User: How does this nanobody sit on its target, a bacterial universal stress protein?

Target: MVCYQDTDVAKATLKLSQKYAKEWHVAIDVVSTFKREEPLAIPEVKRMEDEFHVQIKEQFINSDIPYHAHLLVDIYSSGEQLVKFSEGKDYEFIFIGISKRSKVGKLLFGSTAQYIILNAPFPVITVNGLGR

Starting binder: QVQLVESGGGLVQAGGSLRLSCAASRSVFNIVDMGWYRQAPGKQRELVADITSSGRIKYADSVKGRFTIARDNAKNTAYLQMNSLKPEDTAVYYCNAVIRRDGGENLWGQGTQVTVSS

A model of the two together, with the target as the first chain:
């Protein structure tokens, strides 16, 4: 499972996960979230899902790795939605991107990454695509 | 069970025309987009044309003005009209679709050879 949250880090995370999926002969679930504060019309949610599906397709054009793309739309936080989605699944790993958030060079994890690391029912691999 | 079937490829002389068709099986769920990609020997797969269910169209710059994509949503079929064909259009042409099944997933056809002789 790949948590697709931050565009630059998420692309690096997805690229790394494809390398492992090839070696392990497994598929990738690419999962992103949208926290809604108010109800959304069904056609609007479909449009958001379709845009996400096309965006993820573009990452796999030259890859033989099977994948499924999921956009989760709910009132819960991104971490809560991602952990809940992973429950009852059969994943080898959960991949999540982390980025540097401190202007003094201290590496800080976002609340989504912290929630997943602490609560996910599978091994979590963190990817630092930008902050080394 | 869901498959994409390409047809209409073949050998044509430069300046000629071909029409490719791609049909999805009748048991296919909602199709997000359909399109065509091509791969010449020793090259990476590249976009040719893509069309969404709402009718949004994207062409590669190399085919703009010569190729036209159309979609029949009722038949889950896409068509690629290729006019003014050039030898550099020679490639295997793959149909592609994004479907909503269990999440969004990507489907590829087996490919059809297009050969443009000079």
């Amino acid at each position: 499972m790949v948590c697709y949250q931050d565009t630059d880090v998420a692309k690096a995370t997805l690229k790394l996960s494809q390398k492992y999926a090839k070696e392990w002969h497994v598929a990738i679930d690419v999962v992103s979230t949208f926290k809604r504060e108010e109800p959304l019309a069904i056609p609007e949610v479909k449009r958001m899902e379709d845009e996400f599906h096309v965006q993820i397709k573009e990452q796999f054009i030259n890859s033989d790795i099977p994948y499924h793309a999921h956009l989760l739309v709910d009132i819960y936080s991104s971490g809560e939605q991602l952990v809940k989605f992973s429950e009852g699944k059969d994943y080898e790993f959960i991949f999540i991107g982390i980025s540097k958030r401190s202007k003094v060079g201290k590496l800080l994890f976002g609340s989504t990454a912290q929630y997943i690391i602490l609560n996910a029912p599978f091994p979590v691999i963190t990817v630092n695509g930008l902050g080394r | 069970q869901v498959q994409l079937v390409e047809s209409g490829g073949g050998l044509v002389q430069a300046g000629g025309s071909l029409r490719l068709s791609c049909a999805a099986s009748r048991s296919v769920f909602n199709i997000v987009d359909m399109g065509w990609y091509r791969q010449a020997p020793g090259k990476q797969r590249e976009l040719v044309a893509d069309i969404t269910s709402s009718g949004r169209i994207k062409y590669a710059d190399s085919v703009k003005g010569r190729f036209t994509i159309a979609r029949d949503n009722a038949k889950n079929t896409a068509y690629l009209q290729m006019n003014s064909l050039k030898p550099e259009d020679t490639a295997v042409y793959y149909c592609n679709a994004v479907i909503r099944r269990d999440g969004g997933e990507n489907l590829w056809g087996q490919g059809t050879q297009v050969t443009v002789s000079s």

Model: The structures and binding effects here are all computed, not measured. Numbering runs sequentially along each chain, without an antibody scheme.

The binder lies across a target helix and the neighbouring strand. Its D33 and D50 form salt bridges with target K57, and its R100 with target D50. CDR3 reaches the strand, where binder G104 makes a backbone hydrogen bond with A69. Framework residues Y37, Q44, R45 and W108 cover the target loop at I61 and N62. Each round is compared with the reference, the best design so far.

User: The first round changes V to R at position 32 in CDR1, plus D to Y at 102 and N to T at 106 in CDR3. V32 rests against target D50, D102 grazes H68 and H70, and N106 lies against K57 and Y67. Is this bad news for binding?

Model: Yes, the prediction is very bad news. No reliable pose emerges, and the three edits cannot be judged separately.

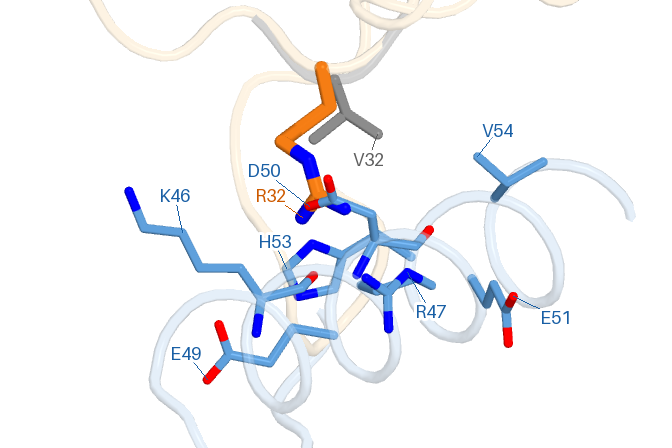
V to R at position 32, overlaid on the reference pose near target D50 and H53, with the old side chain gray, the new one orange and target residues blue. Here and below, any dashes link polar atoms that lie close in one sampled model; only those that persist from model to model count as bonds in the text.

User: Take T to S at position 52, D to N at 102 and N to E at 106. T52, in CDR2, has no lasting target contact. Do these cost us any binding?

Model: Yes, much of the predicted binding is lost. The binder's placement is again uncertain, so no contact explains the loss. The starting design remains the reference.

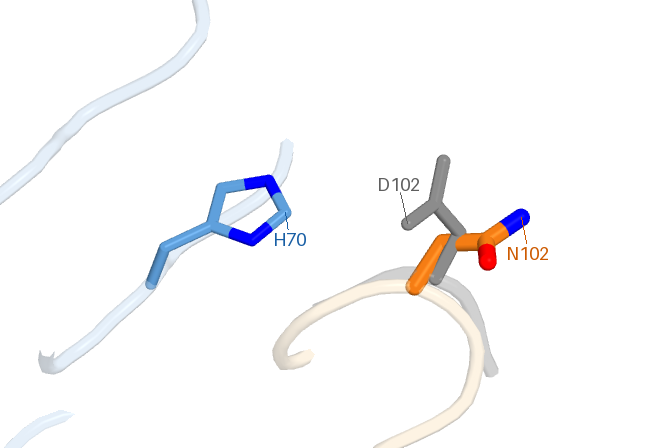
D to N at position 102, overlaid on the reference pose near target H70.

User: N96, in CDR3, hydrogen bonds to target K57. With N to Q at position 96, does the binder hold on any differently?

Model: Yes, it is predicted to hold on far better, and this becomes the reference. Q96 only brushes K57, but binder Y37 now hydrogen bonds to that lysine and V98 meets H53. The longer amide may let its neighbours settle more favorably against the helix.

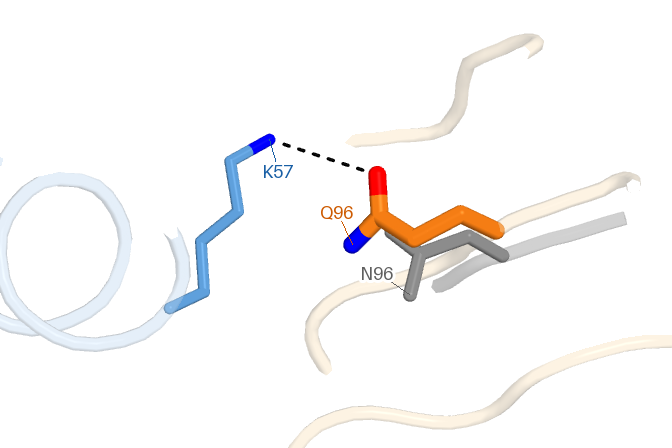
N to Q at position 96, with target K57.

User: N106 now rests on Y67 in the target strand. Does N to Q at position 106 weaken the interaction?

Model: Yes, the modelled interaction weakens sharply, so N106 stays. Glutamine adds just one methylene, yet there is no dependable pose to show why it matters here.

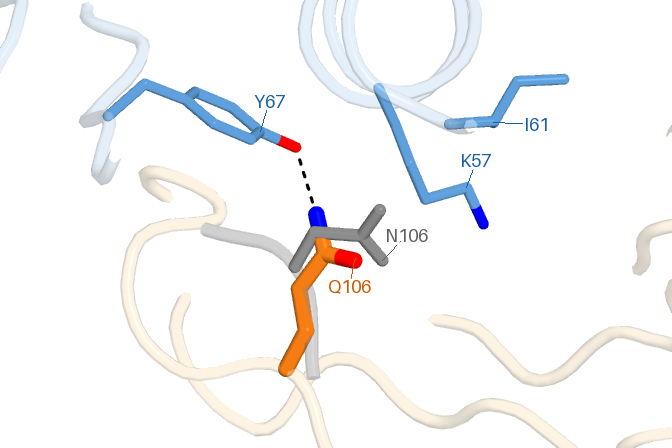
N to Q at position 106, with target K57, I61 and Y67.

User: What's the binding outcome of F to S at position 29 with G to W at 104? F29, in CDR1, makes no steady target contact, and G104 has only its backbone bond to A69.

Model: A predicted reduction, so neither edit is kept. W104 retains that bond and nestles among target E49, F52, H53, A69 and L71, while binder V32 and D33 pick up H53. However, V32 leaves target D50, Y37 loses K57 and W108 loses I61. Fitting the large ring may shift the binder at the expense of other contacts, though the edit at 29 could also contribute.

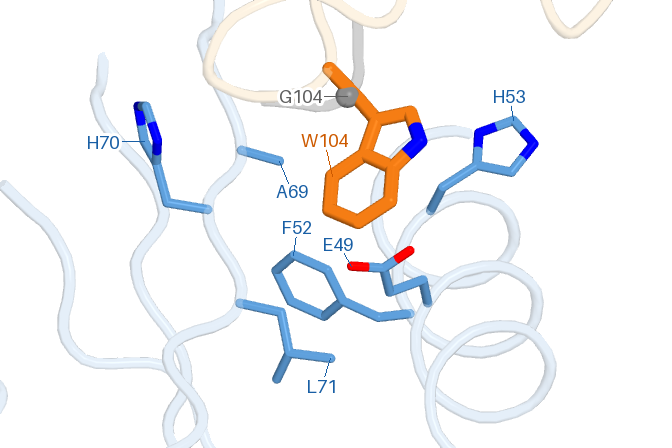
G to W at position 104, with target E49, F52, H53, A69 and L71.

User: Does affinity improve with Q to N at position 96, D to N at 102 and G to W at 104? Of the old residues, Q96 skims K57, D102 skims H68 and H70, and G104 bonds to A69.

Model: No, predicted affinity drops steeply, and the complex has no convincing arrangement. Undoing the earlier gain at 96 may contribute, but this round does not isolate it.

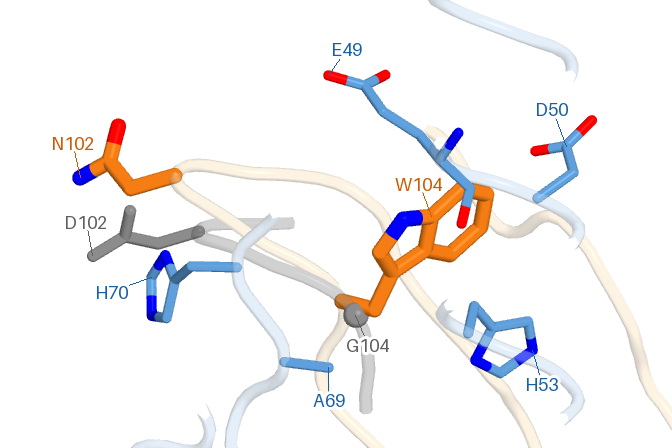
G to W at position 104 and D to N at 102, with target E49, H53, A69 and H70.

User: Is G to F at position 104, on its own, bad news for binding? The glycine touches A69 through its backbone.

Model: Yes, predicted binding falls, and G104 stays. F104 keeps the backbone bond and leans on E49 and H53, without reaching F52 or L71 as tryptophan does. Binder D33 gains a bond to H53, and N106 gains contacts with I65 and P66, but V32, Y37 and Q44 lose their contacts with target D50, K57 and N62. The ring seems to disturb more than it repays.

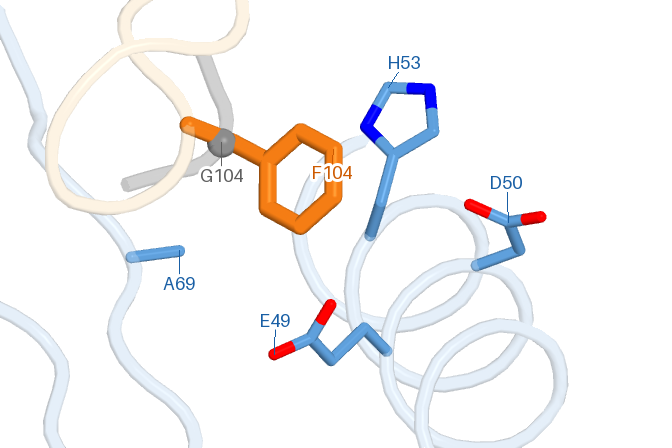
G to F at position 104, with target E49, H53 and A69.

User: Does N to L at position 106, where the asparagine lies against Y67, cost us anything?

Model: No cost; predicted binding holds, and the reference is unchanged. Leucine, close to asparagine in shape, also rests on Y67, suggesting that an amide is not essential. Binder Q96 moves against K57, while Y37 loses its bond to K57 and V98 leaves H53. Those two contacts therefore seem unlikely to explain the whole benefit of Q96.

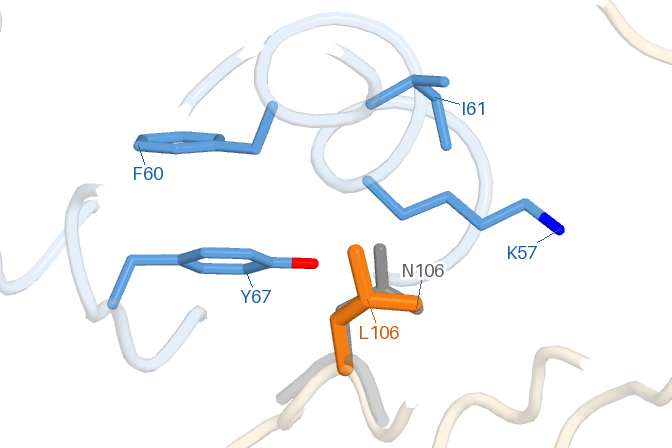
N to L at position 106, with target K57, F60, I61 and Y67.

User: If that same contact with Y67 is handed to a ring, by N to Y at position 106, does the hold change?

Model: Yes, the binder is expected to lose much of its hold, and the edit is dropped. Tyrosine may be too bulky here, but without a trustworthy pose that is a guess.

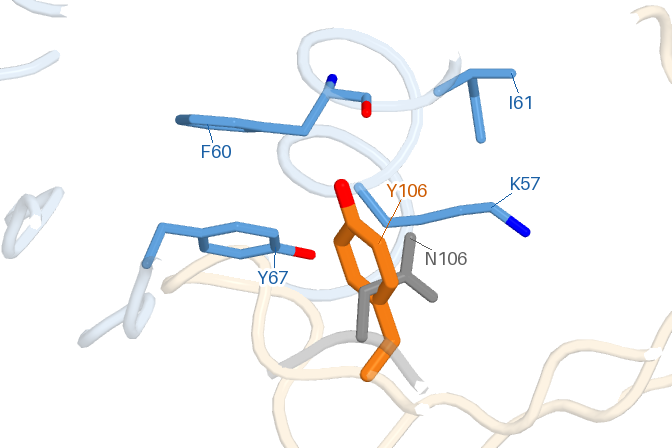
N to Y at position 106, overlaid on the reference pose near target F60, I61 and Y67.

User: G103, in CDR3, lightly touches target H53, A69 and H70. Does G to A at position 103 weaken the interaction?

Model: Yes, the computed interaction is far weaker, so G103 stays. Alanine sits against H68 and H70, which does not explain the loss. Glycine permits backbone angles that other residues resist, and the loop may need that freedom.

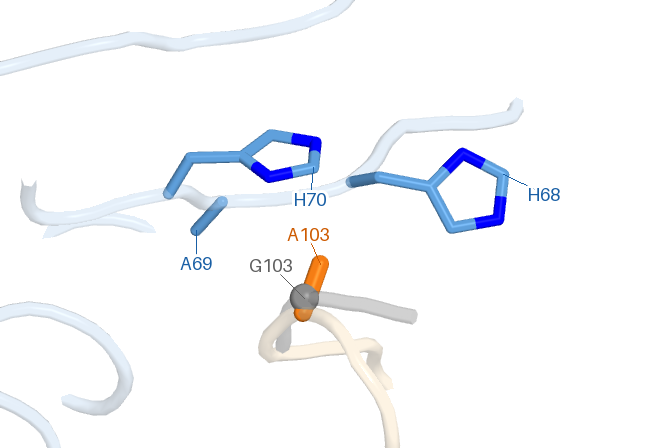
G to A at position 103, with target H68, A69 and H70.

User: What's the binding outcome of R to P at position 56? This CDR2 arginine just grazes target E51.

Model: No meaningful shift is predicted, so the reference stands. P56 has no lasting target contact, and V98 slips off H53. Despite their opposite charges, R56 and E51 probably contribute little as a pair.

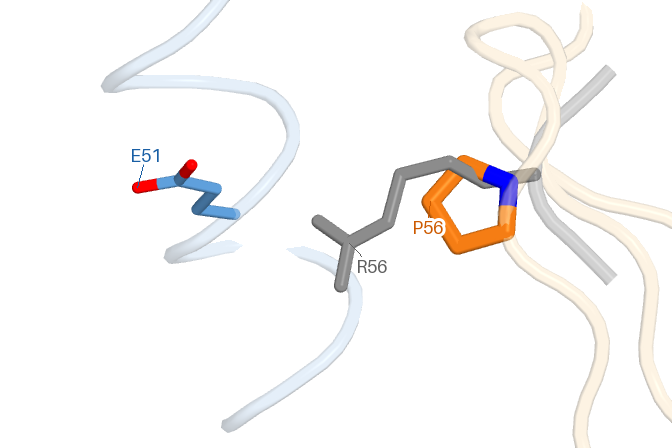
R to P at position 56, with target E51.

User: Does affinity improve with G to W at position 104 and N to Q at 106 together? G104 bonds to the A69 backbone, and N106 rests on Y67.

Model: Yes, predicted affinity improves, and both join Q96 in the reference. W104 lies between helix and strand, against E49, F52, H53, A69 and L71, with its backbone bond intact. Q106 stays on Y67 and hydrogen bonds to the F60 backbone. Binder D33 gains H53 and D102 gains H70, while V32 leaves target D50 and Y37 loses K57.

Q106 alone fares badly, as do the earlier designs with W104, so the two appear to cooperate. Perhaps the tryptophan seats the loop where the longer amide can reach F60.

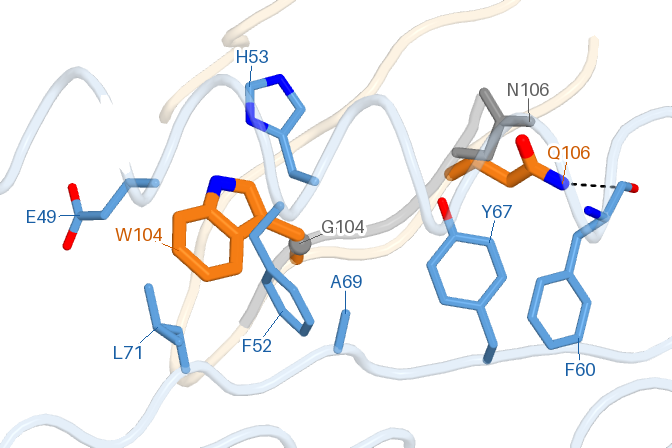
G to W at position 104 and N to Q at 106, with target F52, H53, F60, Y67 and L71.

User: E105, between them, both touches and hydrogen bonds to target H68. Is E to I at position 105 bad news for binding?

Model: Yes, predicted binding declines, and E105 stays. Isoleucine still touches H68, but its side chain cannot hydrogen bond. Binder D102 also loses H70, and Q106 loses F60, suggesting that the glutamate helps align this stretch of CDR3.

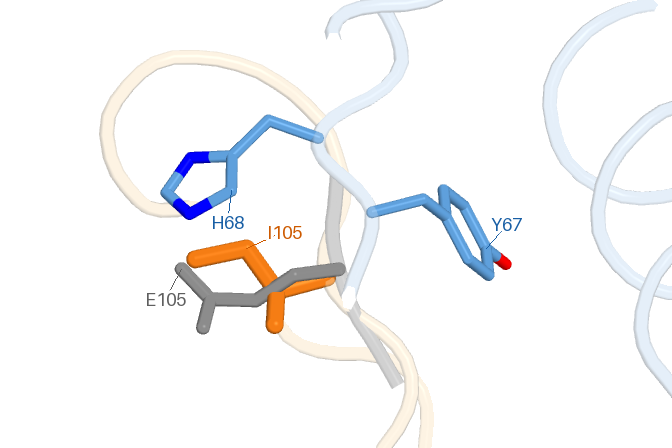
E to I at position 105, with target Y67 and H68.

User: Consider D to E at position 33, V to T at 98 and R to N at 100. D33, in CDR1, bonds to H53 and pairs with K57. In CDR3, V98 sits on H53 and R100 forms a salt bridge with E49. Do these cost us binding?

Model: Yes, the predicted loss is large, and none is kept. E33 preserves both interactions, but T98 only skims H53 and K57, and N100 loses steady contact. Target H70 passes from D102 to W104. Losing the salt bridge and the nonpolar contact on the helix is a plausible cause, though no edit is isolated.

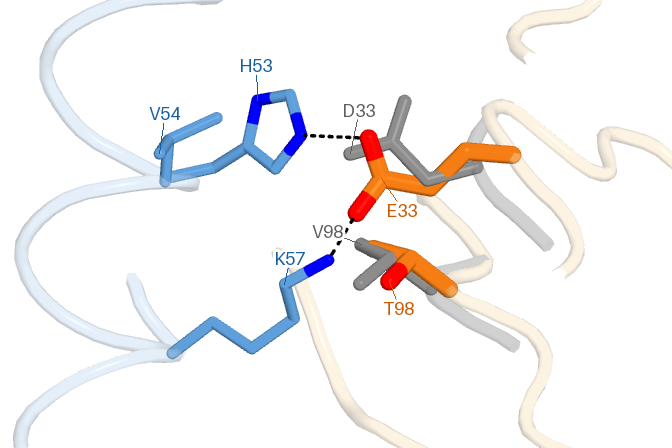
D to E at position 33 and V to T at 98, with target H53, V54 and K57.

User: With F to S at position 29, Q to N at 96 and D to N at 102, does the binder hold on differently? F29 has no steady contact, Q96 brushes K57, and D102 rests on H70.

Model: Yes, it is predicted to hold on better, making this the reference. S29 remains away from the target, N96 brushes K57, and N102 hydrogen bonds through its backbone to H68. That bond may help, but no single edit can take the credit. N96, N102 and W104 fare very poorly in round six, without S29 and Q106, so context evidently matters.

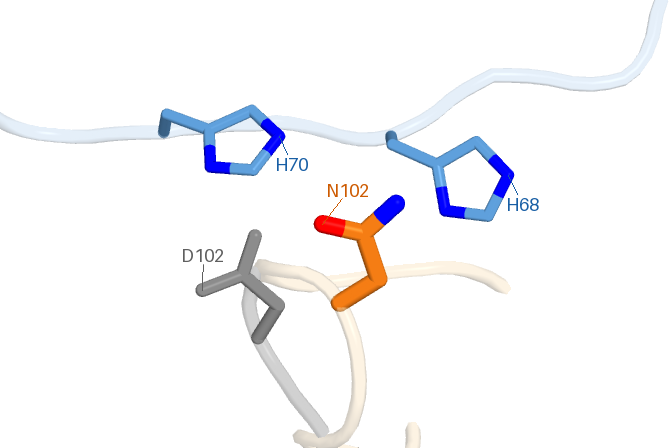
D to N at position 102, with target H68 and H70.

User: Do G to F at position 103, W to S at 104 and Q to W at 106 weaken the interaction? G103 grazes A69 and H70, W104 lies between helix and strand, and Q106 contacts F60 and Y67.

Model: Yes, it is predicted to weaken greatly, with no credible pose. The edits remove the flexible glycine, the fitted ring and the amide together, and any of these could matter.

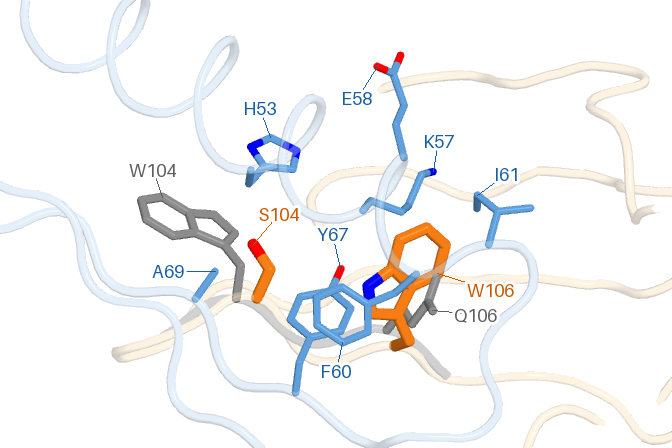
W to S at position 104 and Q to W at 106, overlaid on the reference pose near target H53, F60, Y67 and A69.

User: Which design comes out best, and what does this target want?

Model: The design from round fifteen, whose interface is confidently modelled and whose predicted binding far exceeds the start's. It carries S29, N102, W104 and Q106, with position 96 back to N.

Best binder: QVQLVESGGGLVQAGGSLRLSCAASRSVSNIVDMGWYRQAPGKQRELVADITSSGRIKYADSVKGRFTIARDNAKNTAYLQMNSLKPEDTAVYYCNAVIRRNGWEQLWGQGTQVTVSS

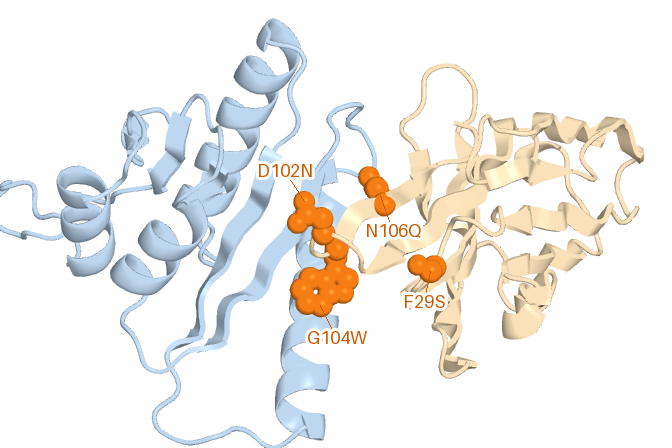
The whole final complex, with the target pale blue, the binder pale orange and side chains that differ from the start as orange spheres.

The predictions favor W104 between the target's helix and strand, paired with Q106 to reach the F60 backbone and Y67. Around them, they favor a flexible G103 and a hydrogen-bonding E105 facing H68. The best design also keeps acidic D33 at H53, nonpolar V98 against H53 and K57, and positive R100 opposite E49, though these are never varied singly. Framework Y37, Q44, R45 and W108 cover I61 and N62, with Y37 also bonding to K57. Which amide suits position 96 appears to depend on the other edits.

The predictions argue against alanine at 103, isoleucine at 105, large aromatics at 106, and introducing either a ring at 104 or Q106 without its partner.